Nanobody changes against ribosomal protein bS6

The surface this nanobody covers is mostly one face of a β-sheet, plus the edge of a helix and some adjoining loops. It belongs to the small ribosomal subunit protein bS6 from Chloroflexota. The structures are computed, and so is every gain or loss in binding, with no measurement to confirm them.

Target sequence: MSKNRIYELTVLIHPQLEEDARKQLVEQITKMVSVGEGADEQIAVTHWGSRSMAYEIKNSREAYYVYFEGPMDGSKIREVERQFTYNDDILRYLFVRKED

Starting nanobody: QVQLVESGGGLVQAGGSLRLSCAASGLIFSINAIGWFRQAPGKEREFVAAIVLGVTLSYADSVKGRFTISRDNSKNTQYLQMNSLKPEDTAVYYCAASTSTRISLRGDYDYWGQGTQVTVSS

Predicted complex (target, then binder):
Amino acid sequence: MSKNRIYELTVLIHPQLEEDARKQLVEQITKMVSVGEGADEQIAVTHWGSRSMAYEIKNSREAYYVYFEGPMDGSKIREVERQFTYNDDILRYLFVRKED
Amino acid sequence: QVQLVESGGGLVQAGGSLRLSCAASGLIFSINAIGWFRQAPGKEREFVAAIVLGVTLSYADSVKGRFTISRDNSKNTQYLQMNSLKPEDTAVYYCAASTSTRISLRGDYDYWGQGTQVTVSS
């Protein structure tokens, strides 16, 4: 059982979400994927900004792309995916486990 | 439910270039990652390159700086531009796609093409 592997998480956020709300969402995601108290500081967050998508999702051909990289708790990923599914502001996401 | 067709393989002299194509059809909206793999005779299949969600690129160390992955959204096709080819690049090249929301880029993919032969002569 692996607890603290390095993951890359890409999240595509609906472009209509206002900047302040988007910042709050990004902080929320960081805390959700972090491995413990104070570990959210080990998650590097890169804002790639608005980009066109290959196809339309939830009536948008654009998304705001945010990239997270760092140690994440693999046991929490199913719950995080569930939270993303219920959030209409998240268009798409992908977890990539980095190789050793 | 996803079909991948590679093309563009062939014979080329060392130092030359080739562009491989991977055309996707079917439930293409479910594809989260597309990768290129290669297998030389007597060797294990190895990772070459991947594009994640159309934007994030990853390359094997052996091809960095020589190979470039790109995508044409209008044709649902991705490309592997291979420059400065070496005899050790000789292999069957495979396009692969993953529809999983949790993947390892160097691991198993859900869908695979038939492969296209690349031969680099000295």

Numbering runs straight along each chain and follows no antibody scheme. In the starting model, binder residues 101 to 103 in CDR3 pair with the target's backbone at F95 and R97, much like an extra strand. CDR2 lies over the sheet around target T10, Y65 and L94, and CDR1 reaches target Y55 and R92. Each mutant is made from the working design, meaning the best so far, and is compared with it.

1. T101L, in CDR3, scores far below the starting design. The threonine hydrogen bonds to target E81, rests against target Y93 and pairs its backbone with target F95. With leucine there is no reliable model of the complex, so the new contacts are unknown. A likely reason for the drop is that leucine has no hydroxyl to offer the glutamate, and it is also bulkier and less inclined to form a strand. T101 stays.

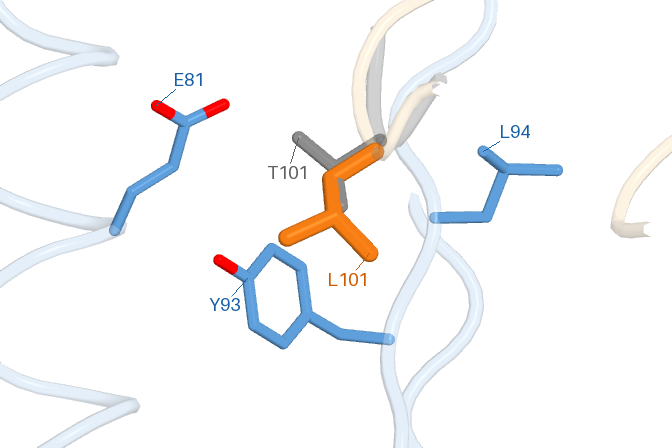
T101L beside target E81, Y93 and L94, with the old side chain in gray, the new one in orange and target residues in blue. In every panel, a dashed line is a polar contact in that particular model; the text follows the consensus of the predictions, so the two can differ.

2. S104T, also in CDR3, scores above the starting design. The serine only grazes target R97 and E99, whereas threonine settles against both. It keeps the hydroxyl and adds a methyl group, which probably fills a little space beside these long side chains, and its branched shape suits an extended backbone. This mutant becomes the working design.

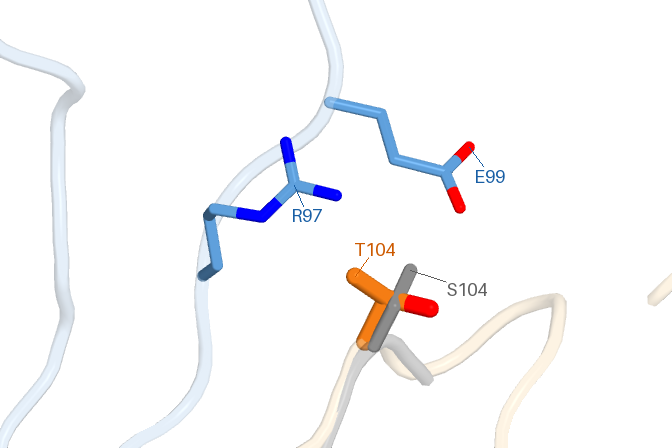
S104T with target R97 and E99.

3. I103V, in the paired stretch of CDR3, comes out far below the working design. Both residues lie against target L94 and V96, and both make backbone hydrogen bonds with target F95 and R97, so the contacts alone do not explain the drop. Valine is one carbon shorter and may fill this hydrophobic spot less completely. The isoleucine is kept.

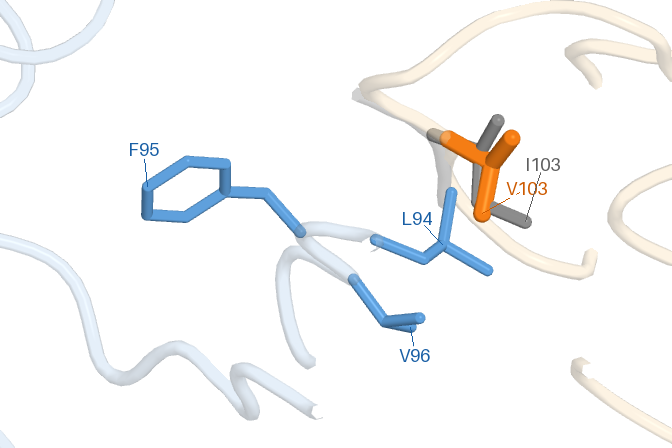
I103V with target L94, F95 and V96.

4. R106I, further along CDR3, scores far below the working design. The arginine lies along target E99 and forms a salt bridge with it, while the mutant gives no dependable bound structure. Isoleucine offers neither the charge nor the reach, which may matter at this stage, though the cause cannot be seen directly. The change is dropped.

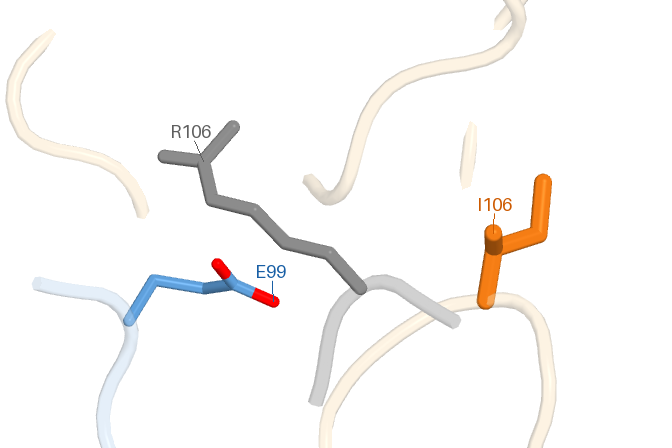
R106I with target E99.

5. R106Q also lands far below the working design. Glutamine is polar and flexible, but it cannot reproduce the arginine's salt bridge to target E99, and again the binder cannot be placed with confidence. Together with the isoleucine result, this suggests that the present version of the interface leans on the arginine. R106 remains.

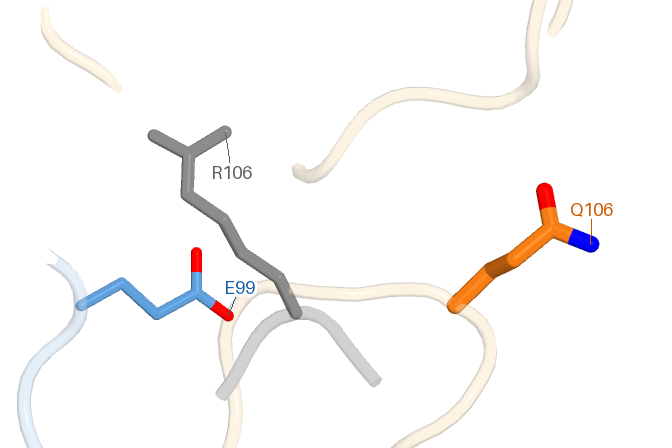
R106Q near target E99, with the mutant laid onto the earlier design's pose.

6. S58K, in CDR2, scores above the working design. The serine has no consistent contact with the target, but lysine is long enough to form a salt bridge with target E8 on the sheet. Pairing with that acidic residue is a plausible source of the predicted gain. K58 is carried forward.

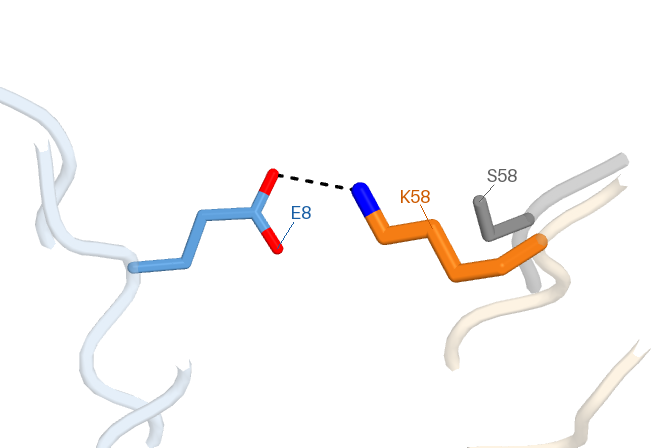
S58K with target E8.

7. With F29S, in CDR1, the mutant scores above the working design. Serine keeps both of the phenylalanine's interactions, touching target Y55 and making a backbone hydrogen bond to target R92. Elsewhere, binder I31 loses its backbone bond to target R92, and binder V52 comes away from target L94. These contacts do not account for the improvement, although they do suggest that the ring is dispensable. S29 joins the working design.

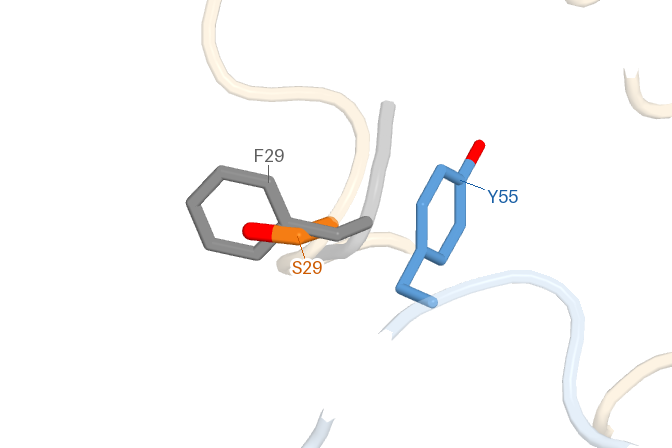
F29S with target Y55.

8. R102V, in CDR3, scores above the working design. The arginine touches target I77 and F95 and forms a salt bridge with target E81, but it also sits near the like charge of target R78. Valine keeps only the contact with target F95. Relief of the repulsion, along with a side chain well suited to a strand, may outweigh the lost salt bridge. An ion pair is worth judging together with the charges around it. V102 is adopted.

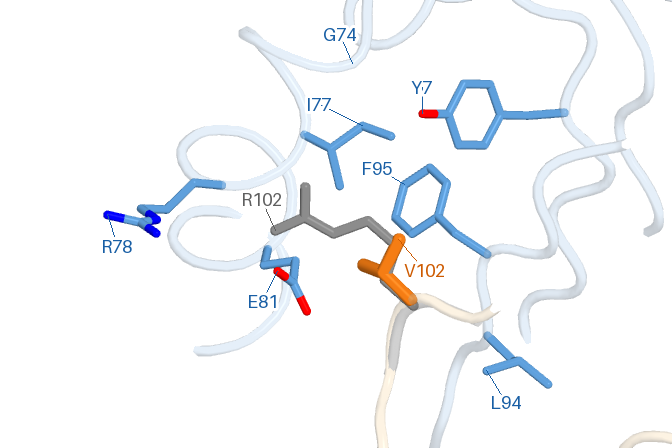
R102V with target I77, R78, E81 and F95 among the surrounding residues.

9. I103G falls far below the working design. The backbone bonds to target F95 and R97 survive, but there is no longer a side chain to cover target L94 and V96. Binder L53 also loses touch with target R92, and framework residue R71 loses a hydrogen bond to target Y55. Backbone pairing seems insufficient without the hydrophobic contact, and glycine's flexibility may add to the cost. I103 stays.

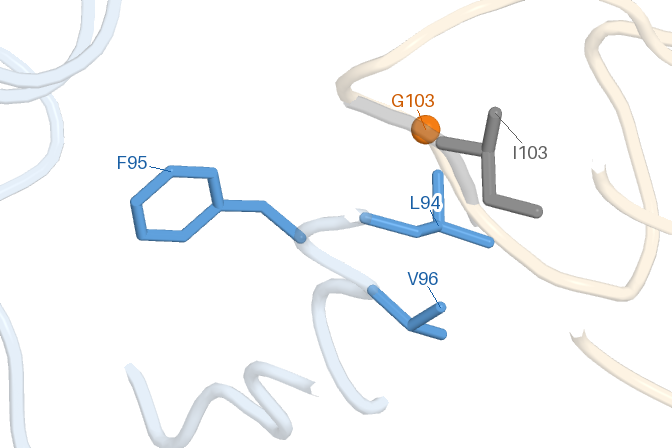
I103G with target L94, F95 and V96.

10. V55G/T99V/L105Y, one change in CDR2 and two in CDR3, scores above the working design. Binder Y105 keeps the leucine's contact with target V96, and it also lies against target E8 and hydrogen bonds to it. Binder G55 gives up the valine's contacts with target W48 and Y65, while binder position 99 has no regular contact before or after. The rest of CDR2 adjusts: L53 trades its contact with target T10 for target L12 and Y93, and G54 gains a backbone hydrogen bond to target R51. The salt bridge from binder K58 to target E8 disappears, as does the bond from binder R71 to target Y55. Tyrosine suits a spot with both a greasy and an acidic neighbor, and glycine may let CDR2 settle differently, but no single change can be given the credit. All three are carried forward.

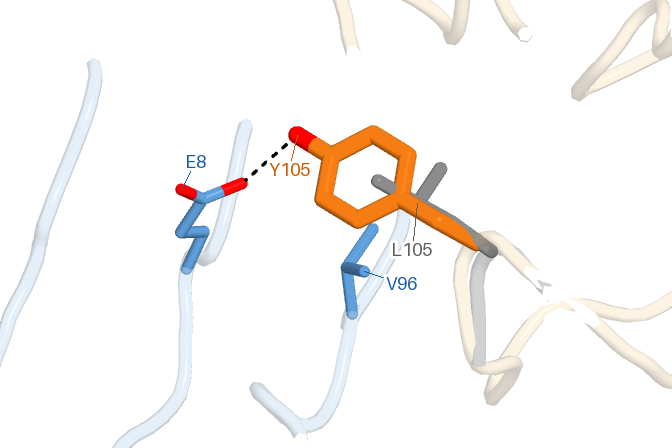
L105Y with target E8 and V96.

11. I103E scores far below the new working design. Glutamate keeps the backbone pairing and touches target V96, but loses target L94. Binder T104 loses its contact with target E99, including a hydrogen bond present in the working design, and binder Y105 no longer bonds to target E8. The salt bridge from binder K58 to target E8 returns, evidently without making up the difference. A carboxylate on a hydrophobic patch is probably costly and seems to unsettle the neighboring residues, so the change is discarded.

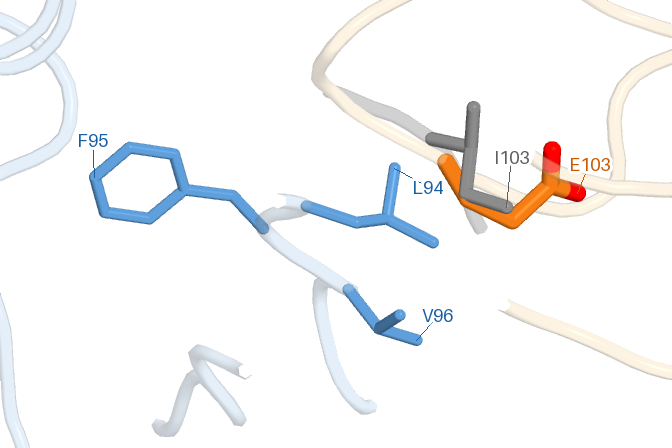
I103E with target L94, F95 and V96.

12. R106Q, made this time in the current working design, scores about level with it. Glutamine only brushes target E99, so the salt bridge is gone, and binder T104 loses its hydrogen bond to the same residue. The identical change scored far below its parent in mutant 5. The changes adopted since then may hold the complex well enough to make this ion pair less important. With nothing gained, R106 is retained.

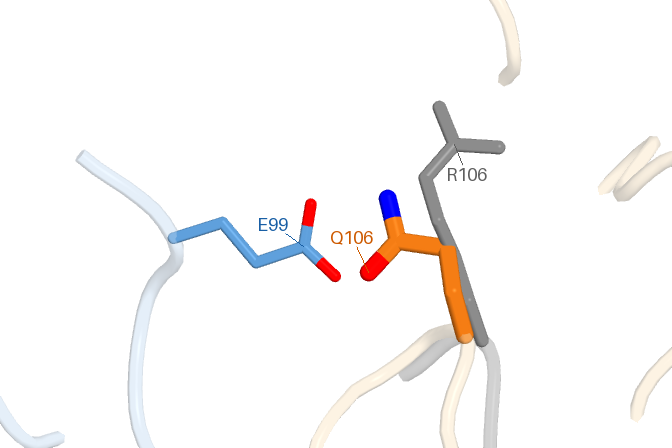
R106Q with target E99.

13. G54Y/V102P/I103F, spanning CDR2 and CDR3, scores far below the working design. Before the changes, binder G54 makes a backbone bond to target R51, V102 touches target F95, and I103 covers target L94 and V96 while pairing with the strand. Afterwards there is no trustworthy pose to inspect. Proline could distort the paired stretch and either ring could crowd the interface, but their effects cannot be separated. None is kept.

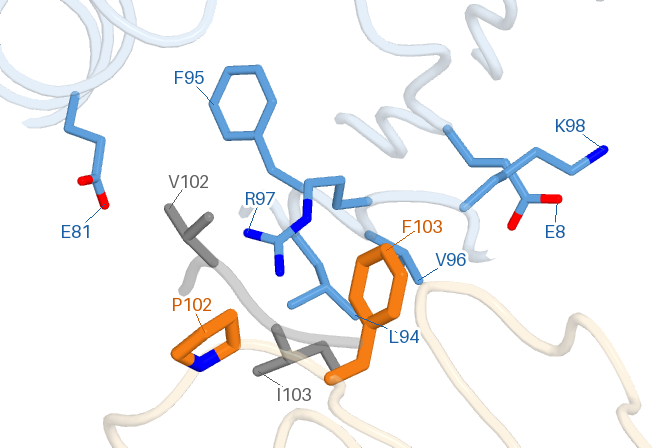
V102P/I103F, with the mutant laid onto the earlier design's pose, near target E81, L94, F95, V96 and R97.

14. T56I, in CDR2, scores about the same as the working design. Threonine makes only glancing contact with target E8, W48 and Y67, whereas isoleucine rests against the two aromatic residues. That is a reasonable chemical match, yet the added contact brings no clear gain in predicted binding. T56 stays.

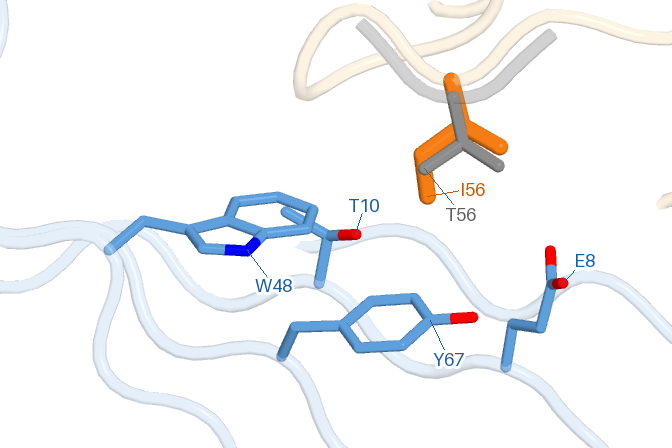
T56I with target E8, T10, W48 and Y67.

15. S29Y, in CDR1, scores on a par with the working design. Tyrosine still touches target Y55 but loses the backbone hydrogen bond to target R92. Since a ring is tolerated here, the earlier gain from F29S is hard to read as a general preference for small residues. The working design keeps S29.

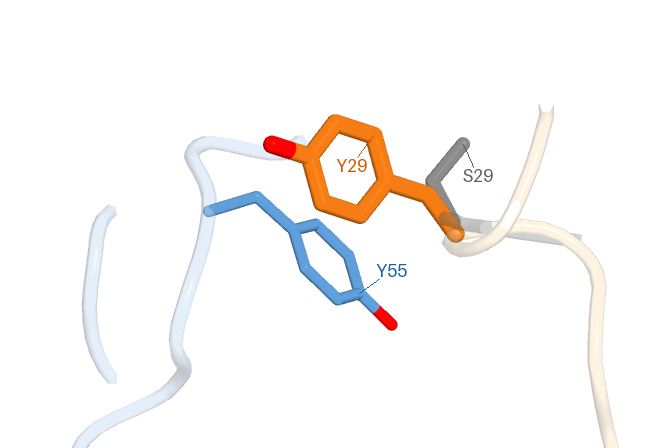
S29Y with target Y55.

16. I103S, in CDR3, ends up far below the working design. Serine preserves the backbone bonds to target F95 and R97 but no longer reaches target L94 or V96. Binder V52 also loses target L94, and binder T104 loses its contact and hydrogen bond with target E99, while binder K58 regains its salt bridge to target E8. As with glycine, the likely problem is a hydrophobic patch left uncovered. I103 is retained.

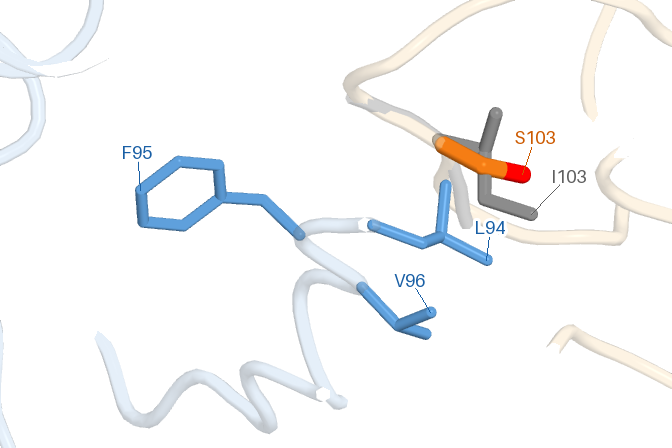
I103S with target L94, F95 and V96.

17. G54F, in CDR2, scores below the working design. The ring makes contact with target T10, L12, Y65 and L94, but the glycine's backbone hydrogen bond to target R51 is lost. The loop may need glycine's conformational freedom, or the ring may be too bulky to sit comfortably. This would also fit mutant 13, although tyrosine at this position was never tried alone. G54 stays.

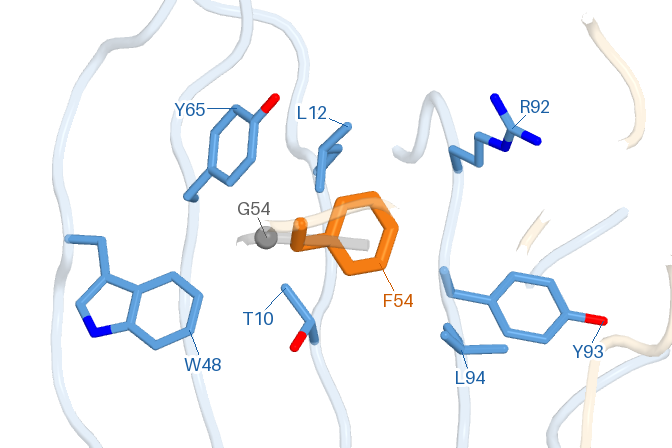
G54F with target T10, L12, Y65 and L94 among the residues drawn.

18. N32D/V102M/I103F, in CDR1 and CDR3, scores far below the working design. Aspartate turns the asparagine's hydrogen bond with target R92 into a salt bridge and still touches target L94. Methionine keeps target F95 and extends to target Y7 and I77. Phenylalanine holds the backbone pairing and target V96, but loses target L94. Given how the single replacements of I103 fare, I103F is the natural suspect, though it is not isolated here. All three changes are dropped.

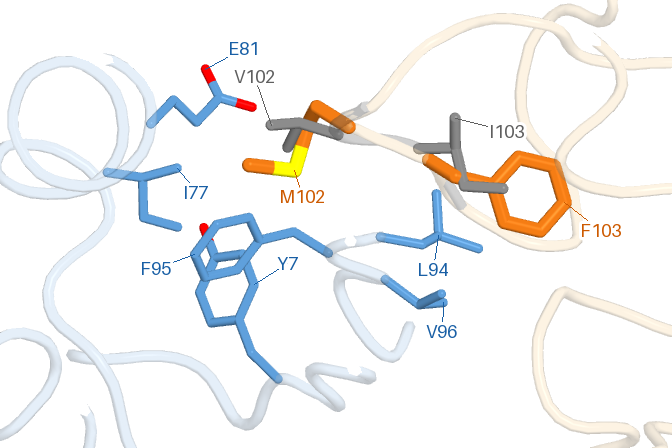
V102M/I103F with target Y7, I77, E81, L94, F95 and V96.

The best design overall is mutant 10, which carries F29S/V55G/S58K/T99V/R102V/S104T/L105Y. It scores far above the starting design, and its interface is predicted with confidence.

Final nanobody: QVQLVESGGGLVQAGGSLRLSCAASGLISSINAIGWFRQAPGKEREFVAAIVLGGTLKYADSVKGRFTISRDNSKNTQYLQMNSLKPEDTAVYYCAASVSTVITYRGDYDYWGQGTQVTVSS

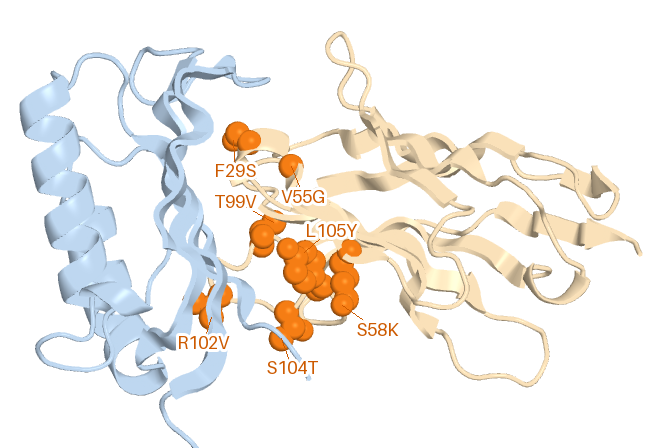
The whole final complex, with the target in pale blue, the binder in pale orange and the side chains that differ from the start as orange spheres.

Against this target, the predictions favor a CDR3 that pairs with the backbone of target F95 and R97 and places isoleucine at binder position 103, over target L94 and V96. Smaller or charged replacements there score far lower, even valine, as do both combinations containing phenylalanine. Around it, they favor threonine at binder 101 for target E81, a compact neutral valine at 102 against target F95, and threonine at 104 against target R97 and E99. Tyrosine at binder 105 fits between target E8 and V96, though its support comes only from a combined change. Arginine at binder 106 is the safer partner for target E99, even if glutamine is tolerated once the rest has improved.

In the other loops, the favored design uses binder N32, V52 and L53 to cover target L94, with CDR1 hydrogen bonding to target R92 and glycine at binder 54 bonding to target R51. Lysine at binder 58 helps when introduced, but its salt bridge does not persist in the final model. Binder positions 29 and 56 allow some latitude. The predictions argue against leucine at binder 101, a ring at binder 54, a positive charge next to target R78, and above all any loss of the close hydrophobic fit at binder 103.